Q: The target is a bacterial arsenate reductase (glutaredoxin): MSLLNENKIHYTVIEYLKNPLSFNDVLLLSKKLSLDPREFVRKNEKDFKENNLELMIEDKNKMAQSISKFPKIMERPILVKGDKAIIGRPPENILKLVQK

The starting minibinder is: SDEDEEEIVYIGSERFRKSPSEVLAEAIYGNPELSESEKRRLYREGERRAREGDPFVLFILKIIEETDDPEDRKGYIRVLVAILNQ

Computed backbone of the complex, before any changes:
Amino acid sequence: MSLLNENKIHYTVIEYLKNPLSFNDVLLLSKKLSLDPREFVRKNEKDFKENNLELMIEDKNKMAQSISKFPKIMERPILVKGDKAIIGRPPENILKLVQK
Amino acid sequence: SDEDEEEIVYIGSERFRKSPSEVLAEAIYGNPELSESEKRRLYREGERRAREGDPFVLFILKIIEETDDPEDRKGYIRVLVAILNQ
Repeated sequence: MSLLNENKIHYTVIEYLKNPLSFNDVLLLSKKLSLDPREFVRKNEKDFKENNLELMIEDKNKMAQSISKFPKIMERPILVKGDKAIIGRPPENILKLVQK
Repeated sequence: SDEDEEEIVYIGSERFRKSPSEVLAEAIYGNPELSESEKRRLYREGERRAREGDPFVLFILKIIEETDDPEDRKGYIRVLVAILNQ
């Protein structure tokens, strides 16, 4: 019985539009995703277009700062599991983490 | 912390507007691909895992609730069914 309780999964939900990720949080997420920041932004978002963020797309640090400043541009949902993360789009990506 | 085996963070914008059980019921009982016996079994399993705090079940239910696109929504419901069959 105690061994089963010790194996419970613990998780935290972050509402990133209310509590935006810091620059360092975005860089850590980039590492866990194994993706550059430009690979998890929503380029069709209003904030991306209106602030000309396409001009920053080749600079990892500037793109990470942009995600922190304009959190709506970040791709969602994202699942983090230890040192790894995945984007839950398309839906099949979630199965890769669960099914291993 | 390294003492915990896994930490799952859902990075999203909203809490549930409906209870997890309501979202689950709509997803399962509204799925024409499932037989009636499958619907009962999957609802029971999903309700149990949601009550126990299963992060994958709760995470996918939240996504289903927030997804308006019909094709994406169907995809996420299929993911839910796959998770519950494990």

A: All structures and binding effects discussed here are computed, not measured.

Q: The first trial makes I11F, P55F, F56I and G75V in the binder. I11 sits against target Y16 and M74, P55 against I9 and Y11, and F56 against V98, while G75 grazes P91. What happens?

A: Predicted binding is reduced, so the start remains the reference. The variant cannot be placed reliably, and no single substitution can be blamed.

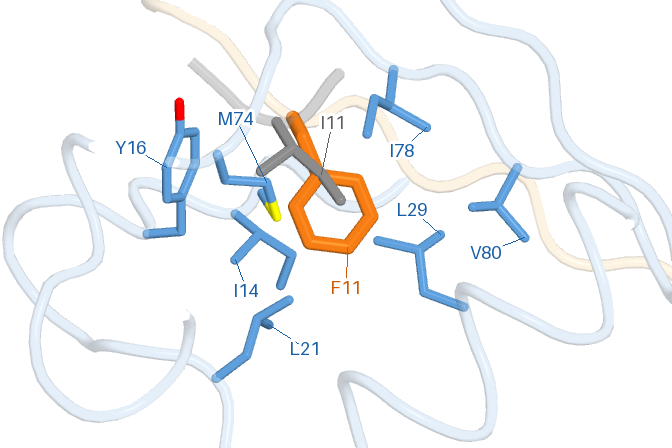
I11F near target Y16 and M74, with the old side chain gray, the new one orange and target residues blue. Each close-up shows one of several predicted models, with close polar atoms joined by dashes; the description keeps to bonds found in a majority of the models.

Q: What about S13G and I83L? S13, in a loop, touches target L17, and helical I83 just reaches target V98.

A: Predicted binding is unchanged. L83 rests more fully on V98, while G13 gives up L17, so small effects may cancel. Neither is kept.

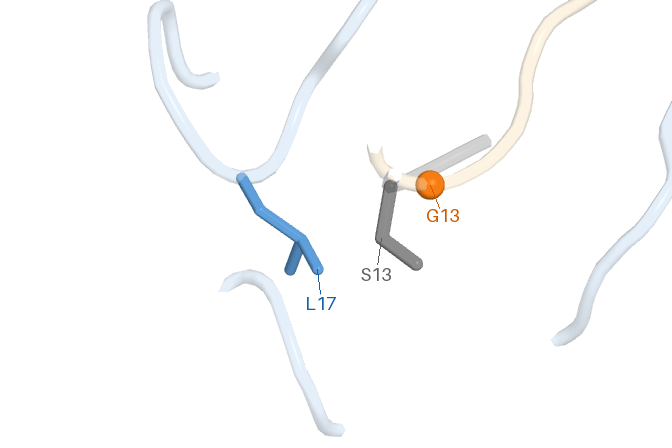
S13G beside target L17.

Q: And I8V with D72N? The strand backbone at I8 hydrogen-bonds to target T12 and V80, and D72 forms a salt bridge with target R89.

A: The pair is computed to be neutral, and the reference stands. V8 keeps the V80 bond and touches target I14. N72 loses the salt bridge, which may therefore be dispensable.

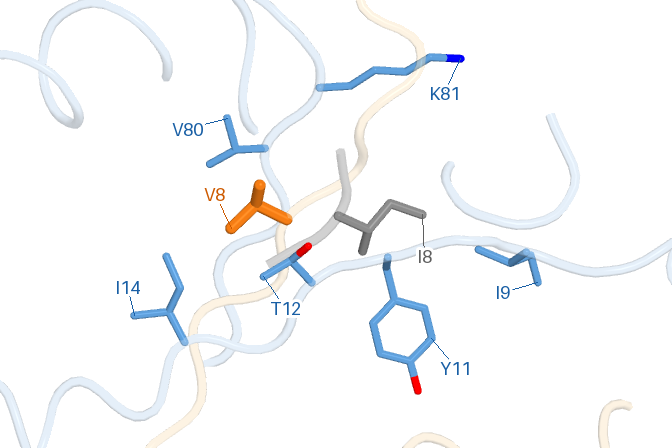
I8V near target T12, I14 and V80.

Q: I8T changes that strand position again, alongside R15L, where arginine pairs with target E15. How does it fare?

A: It is predicted to bind about as well, and is set aside. T8 meets target Y11 and L79, and L15 meets target Y11 and V13, perhaps offsetting the lost charge pair.

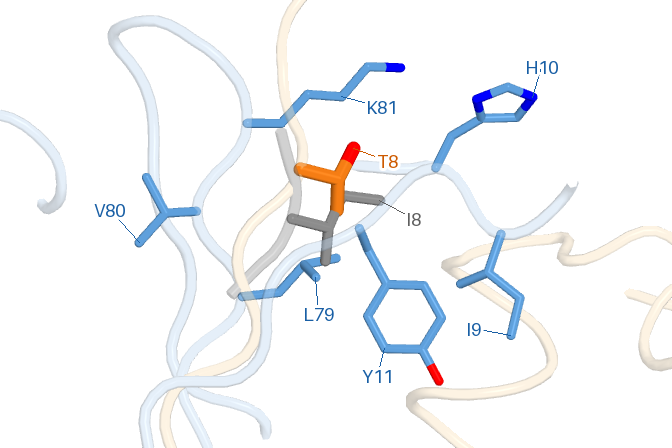
I8T near target Y11 and L79.

Q: Next come E5V, Y10L, G12N and I63K. E5 has no stable partner, Y10 lies along target V13 and I14, G12 skims target I14 to Y16, and I63 touches target P77.

A: Together they are predicted to impair binding and are dropped. No dependable pose emerges, so a cost from putting lysine against nonpolar proline is only a guess.

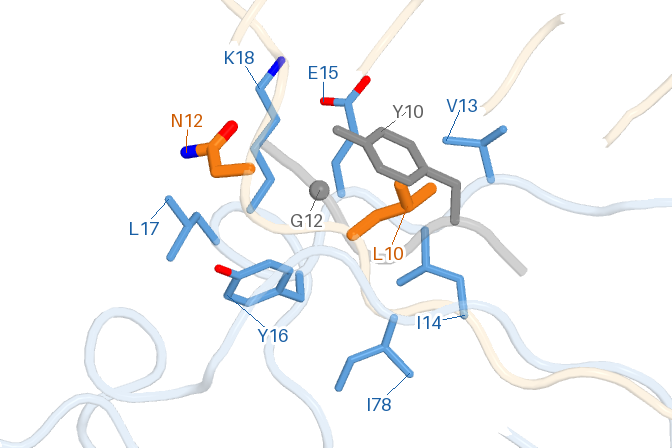
Y10L and G12N near target V13, I14 and Y16, with the variant laid onto the reference pose.

Q: What if those same residues along target V13 to Y16 change by Y10Q and G12V instead?

A: Predicted binding holds level, so the reference stays. Q10 hydrogen-bonds to target Y11, and the V12 backbone pairs with target I14 and Y16. The contacts do not explain why these added bonds bring no gain.

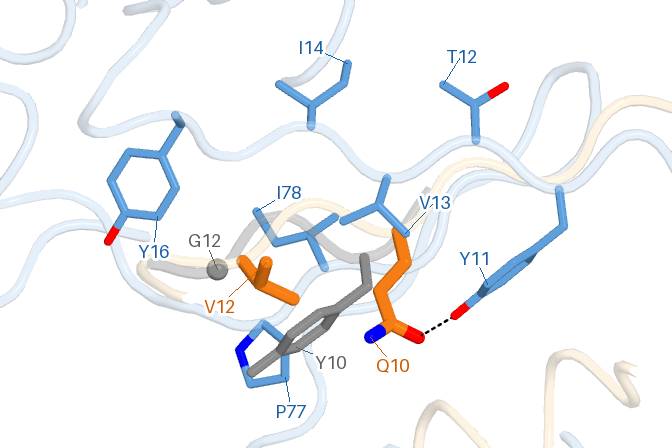
Y10Q and G12V near target Y11, I14 and Y16.

Q: How about D4E, V9T, F59R and G75N? D4 lacks a steady contact, V9 touches target I14 and V80, F59 covers target P77, L79 and I94, and G75 is near target P91.

A: This set is computed to be unfavorable and is discarded. Its placement is uncertain, but polar threonine and charged arginine plausibly suit those hydrophobic surfaces poorly.

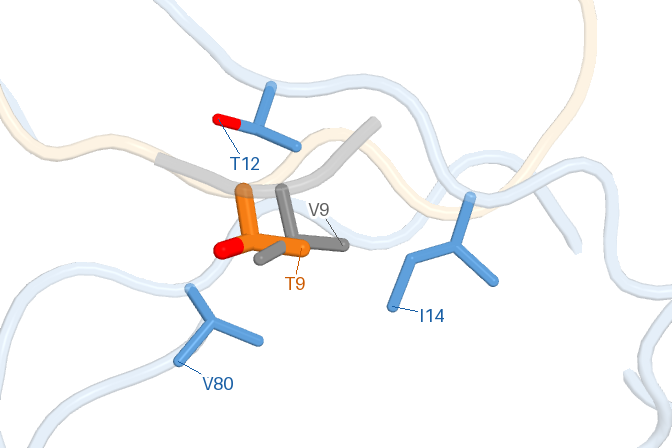
V9T near target T12, I14 and V80.

Q: And F56Q with G75V, at the helical positions facing target V98 and P91?

A: The variant is predicted to bind more weakly, has no trustworthy pose and is not kept. Lost aromatic packing or crowding at binder position 75 could be responsible, but neither is tested alone.

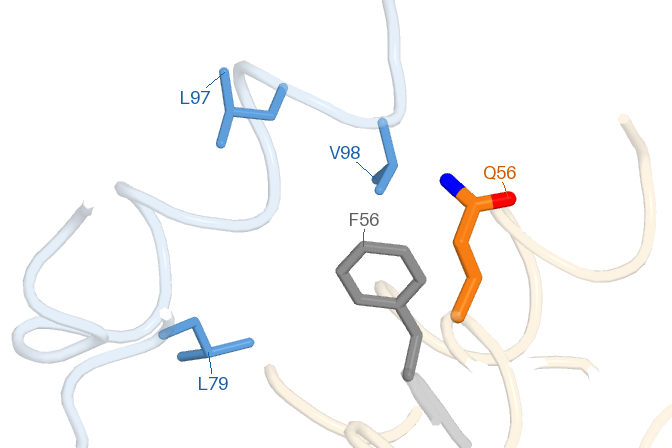
F56Q near target L79, L97 and V98.

Q: E3W and E6N alter the binder's N-terminal loop. E3 has no lasting contact, while E6 forms a salt bridge with target K81. What follows?

A: Predicted binding is greatly improved, and this becomes the reference. The pose shifts, W3 settles against target I14, L28 and V80, and N6 has no steady partner. Burying a large indole ring on that nonpolar patch is a likely reason, though both substitutions arrive together.

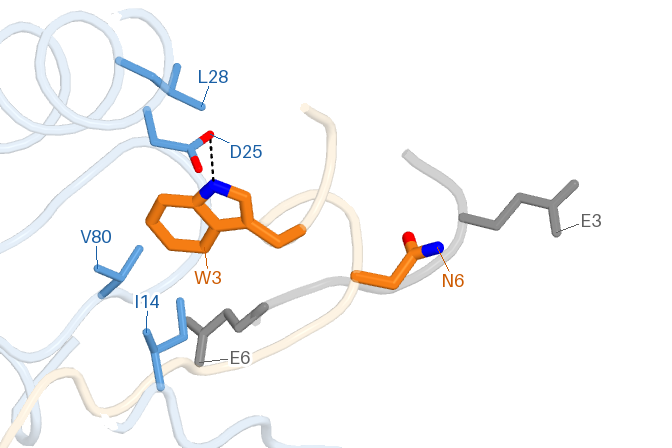
E3W and E6N with target I14, L28 and V80, the old binder laid onto the new pose.

Q: What does N6E do, returning that unengaged asparagine to glutamate?

A: It is predicted to boost binding and is carried forward, which points to W3 as the source of the previous gain. E6 only brushes target T12, so its contacts leave this improvement unexplained.

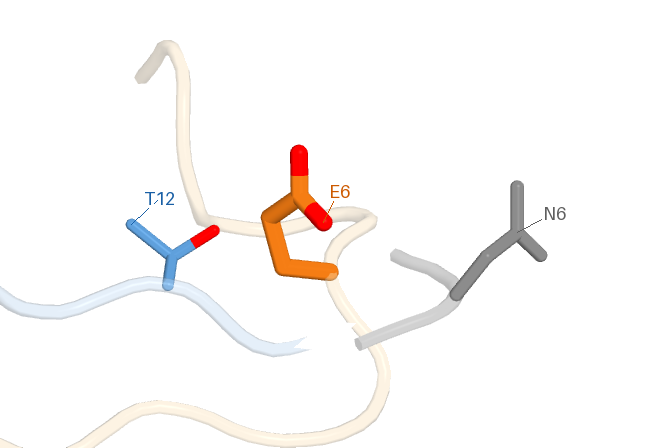
N6E beside target T12.

Q: Now take S1R, E6K, F56M and L58F. S1 lightly meets target D25 and L28, and E6 target T12. F56 nestles among target L79, K81, L97 and V98, and L58 touches target Y11.

A: Predicted binding is sharply reduced, and none is retained. R1 gains a salt bridge to D25 and F58 still touches Y11, but K6 disengages and M56 only skims its patch. Thinner packing or the charge reversal may outweigh the new bridge.

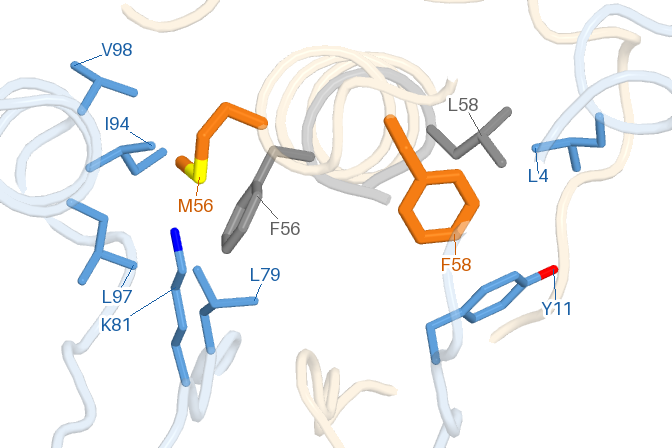
F56M and L58F near target Y11, L79 and V98.

Q: What of R51M, I63Y, I83N and Q86L? I63 rests on target P77 and I83 on target V98, while R51 grazes target L4, and Q86 target V98 and Q99.

A: They are computed to be strongly unfavorable, so the reference holds. In a shifted pose Y63 still meets P77, but the other new residues make no steady contact. Losing the hydrophobic partner for V98 may contribute.

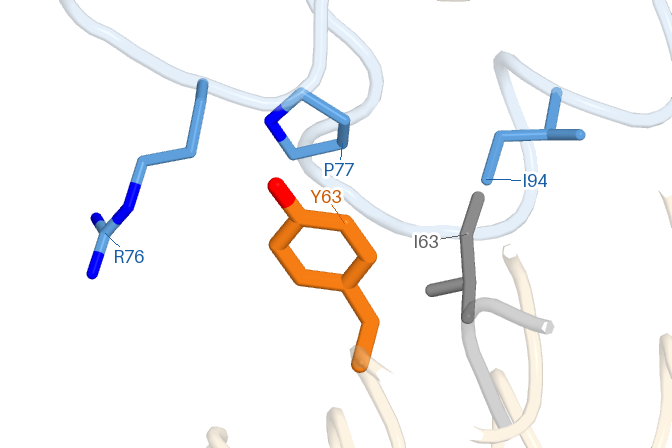
I63Y near target R76, P77 and I94.

Q: And D4G with I11V? D4 leans on target L28, and I11 fills a site lined by target I14, Y16, L29 and I78.

A: This pair is predicted to diminish binding greatly and is dropped. The pose moves, G4 loses contact, V11 scarcely reaches the site, and binder W3 leaves target D25, L28 and L29. A shorter side chain and a more flexible loop could each loosen this region.

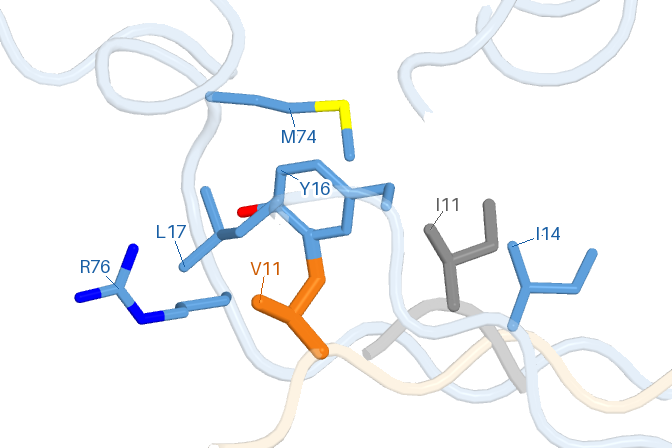
I11V near target I14 and Y16, with the old binder laid onto the new pose.

Q: Consider E7L, V9L, F56D and F59A. The E7 backbone bonds to target G82, and V9 touches target T12, I14 and V80. F56 occupies the patch around target K81 and V98, and F59 meets target Y11 and L79.

A: The variant is predicted to bind more tightly and becomes the reference. The strand realigns: L7 and L9 lie against target Y11 and L79, their backbones pairing along target H10 to I14, and W3 moves to H10. D56 forms a salt bridge with K81, and A59 touches Y11. The small alanine may make room for the leucines, but no substitution can be credited separately.

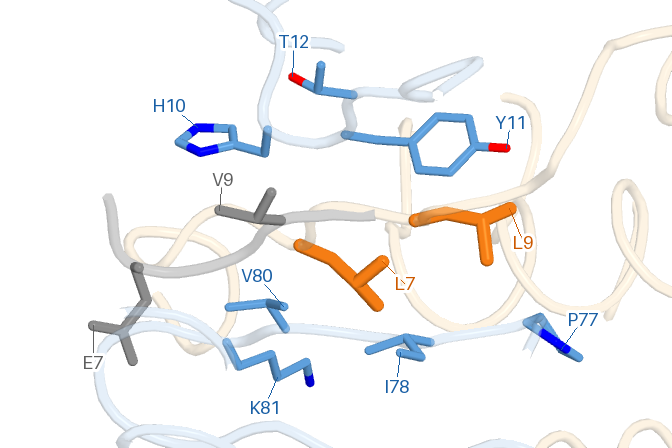
V9L and E7L near target H10, Y11 and T12, with the old binder laid onto the new pose.

Q: Does D2Y matter, at a loop position with no regular target contact?

A: Predicted binding is essentially unchanged, probably because Y2 finds no partner either. It is not adopted.

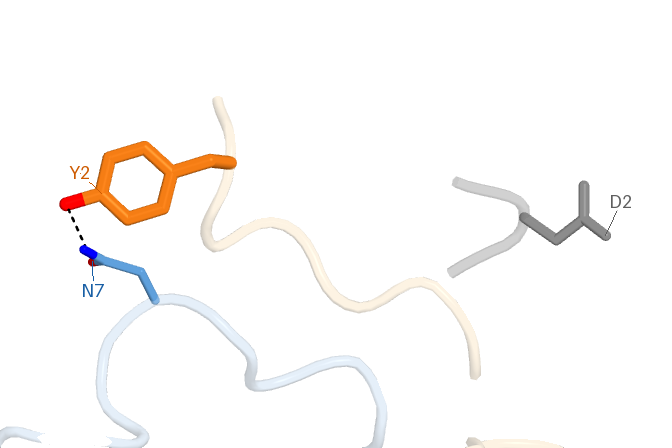
D2Y with target N7, the old binder laid onto the new pose.

Q: What about E6D, I8S, D56Q and L58P? E6 contacts target H10 and T12, and I8 target I14 and V80. D56 pairs with target K81, and L58 holds target Y11 through packing and a backbone hydrogen bond.

A: They are predicted to impair binding severely, and the reference stays. S8 keeps its backbone bond to V80 but loses I14, Q56 lacks the salt bridge, and D6 and P58 lose their hydrogen bonds. Proline may also distort the helix, though these effects cannot be separated.

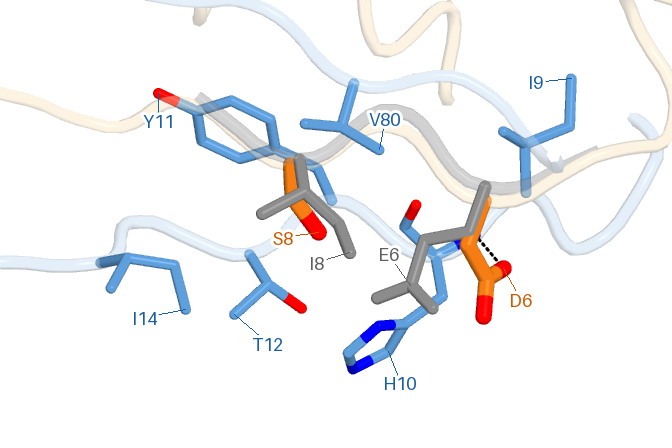
E6D and I8S near target H10, T12, I14 and V80.

Q: And D2Y together with A59V, where the alanine touches target Y11?

A: Predicted binding is reduced. Y2 remains unengaged, and V59 adds contact with target L79, but binder L7 loses target Y11. Since D2Y alone is neutral, valine is the likelier cause, perhaps because its branched side chain crowds the strand.

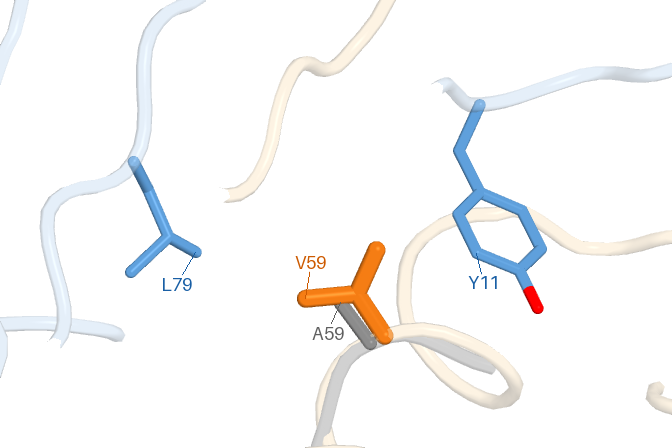
A59V near target Y11 and L79.

Q: Which design comes out best overall?

A: The one carrying E3W, E7L, V9L, F56D and F59A, which has a confidently modelled interface and is predicted to bind far more tightly than the start: SDWDEELILYIGSERFRKSPSEVLAEAIYGNPELSESEKRRLYREGERRAREGDPDVLAILKIIEETDDPEDRKGYIRVLVAILNQ

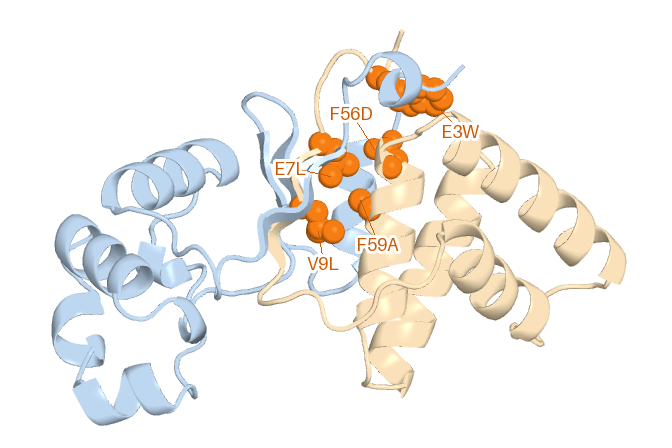
The final complex, with the target pale blue, the binder pale orange and side chains that differ from the start as orange spheres.

Q: What does this target want from a binder?

A: The predictions favor a hydrophobic strand that pairs its backbone with target H10 to Y16 and with target I78 and V80. Binder L7 and L9 cover target Y11 and L79, while binder Y10 sits among target I14, Y16, L21, I78 and V80. Ahead of the strand, they favor tryptophan at position 3 and glutamate at 6.

On the binder's helices, this pose suits an acidic residue at 56, facing target K81, and a small one at 59. Binder I63, Y76, V79 and I83 supply nonpolar cover for target P77, P91, I94, L95 and V98.

The predictions argue against valine at binder position 59. Less certainly, since these come in combinations, they disfavor shortening I11, enlarging G75, placing proline at 58, and putting positive charge at 59 or 63 or a polar residue at 83.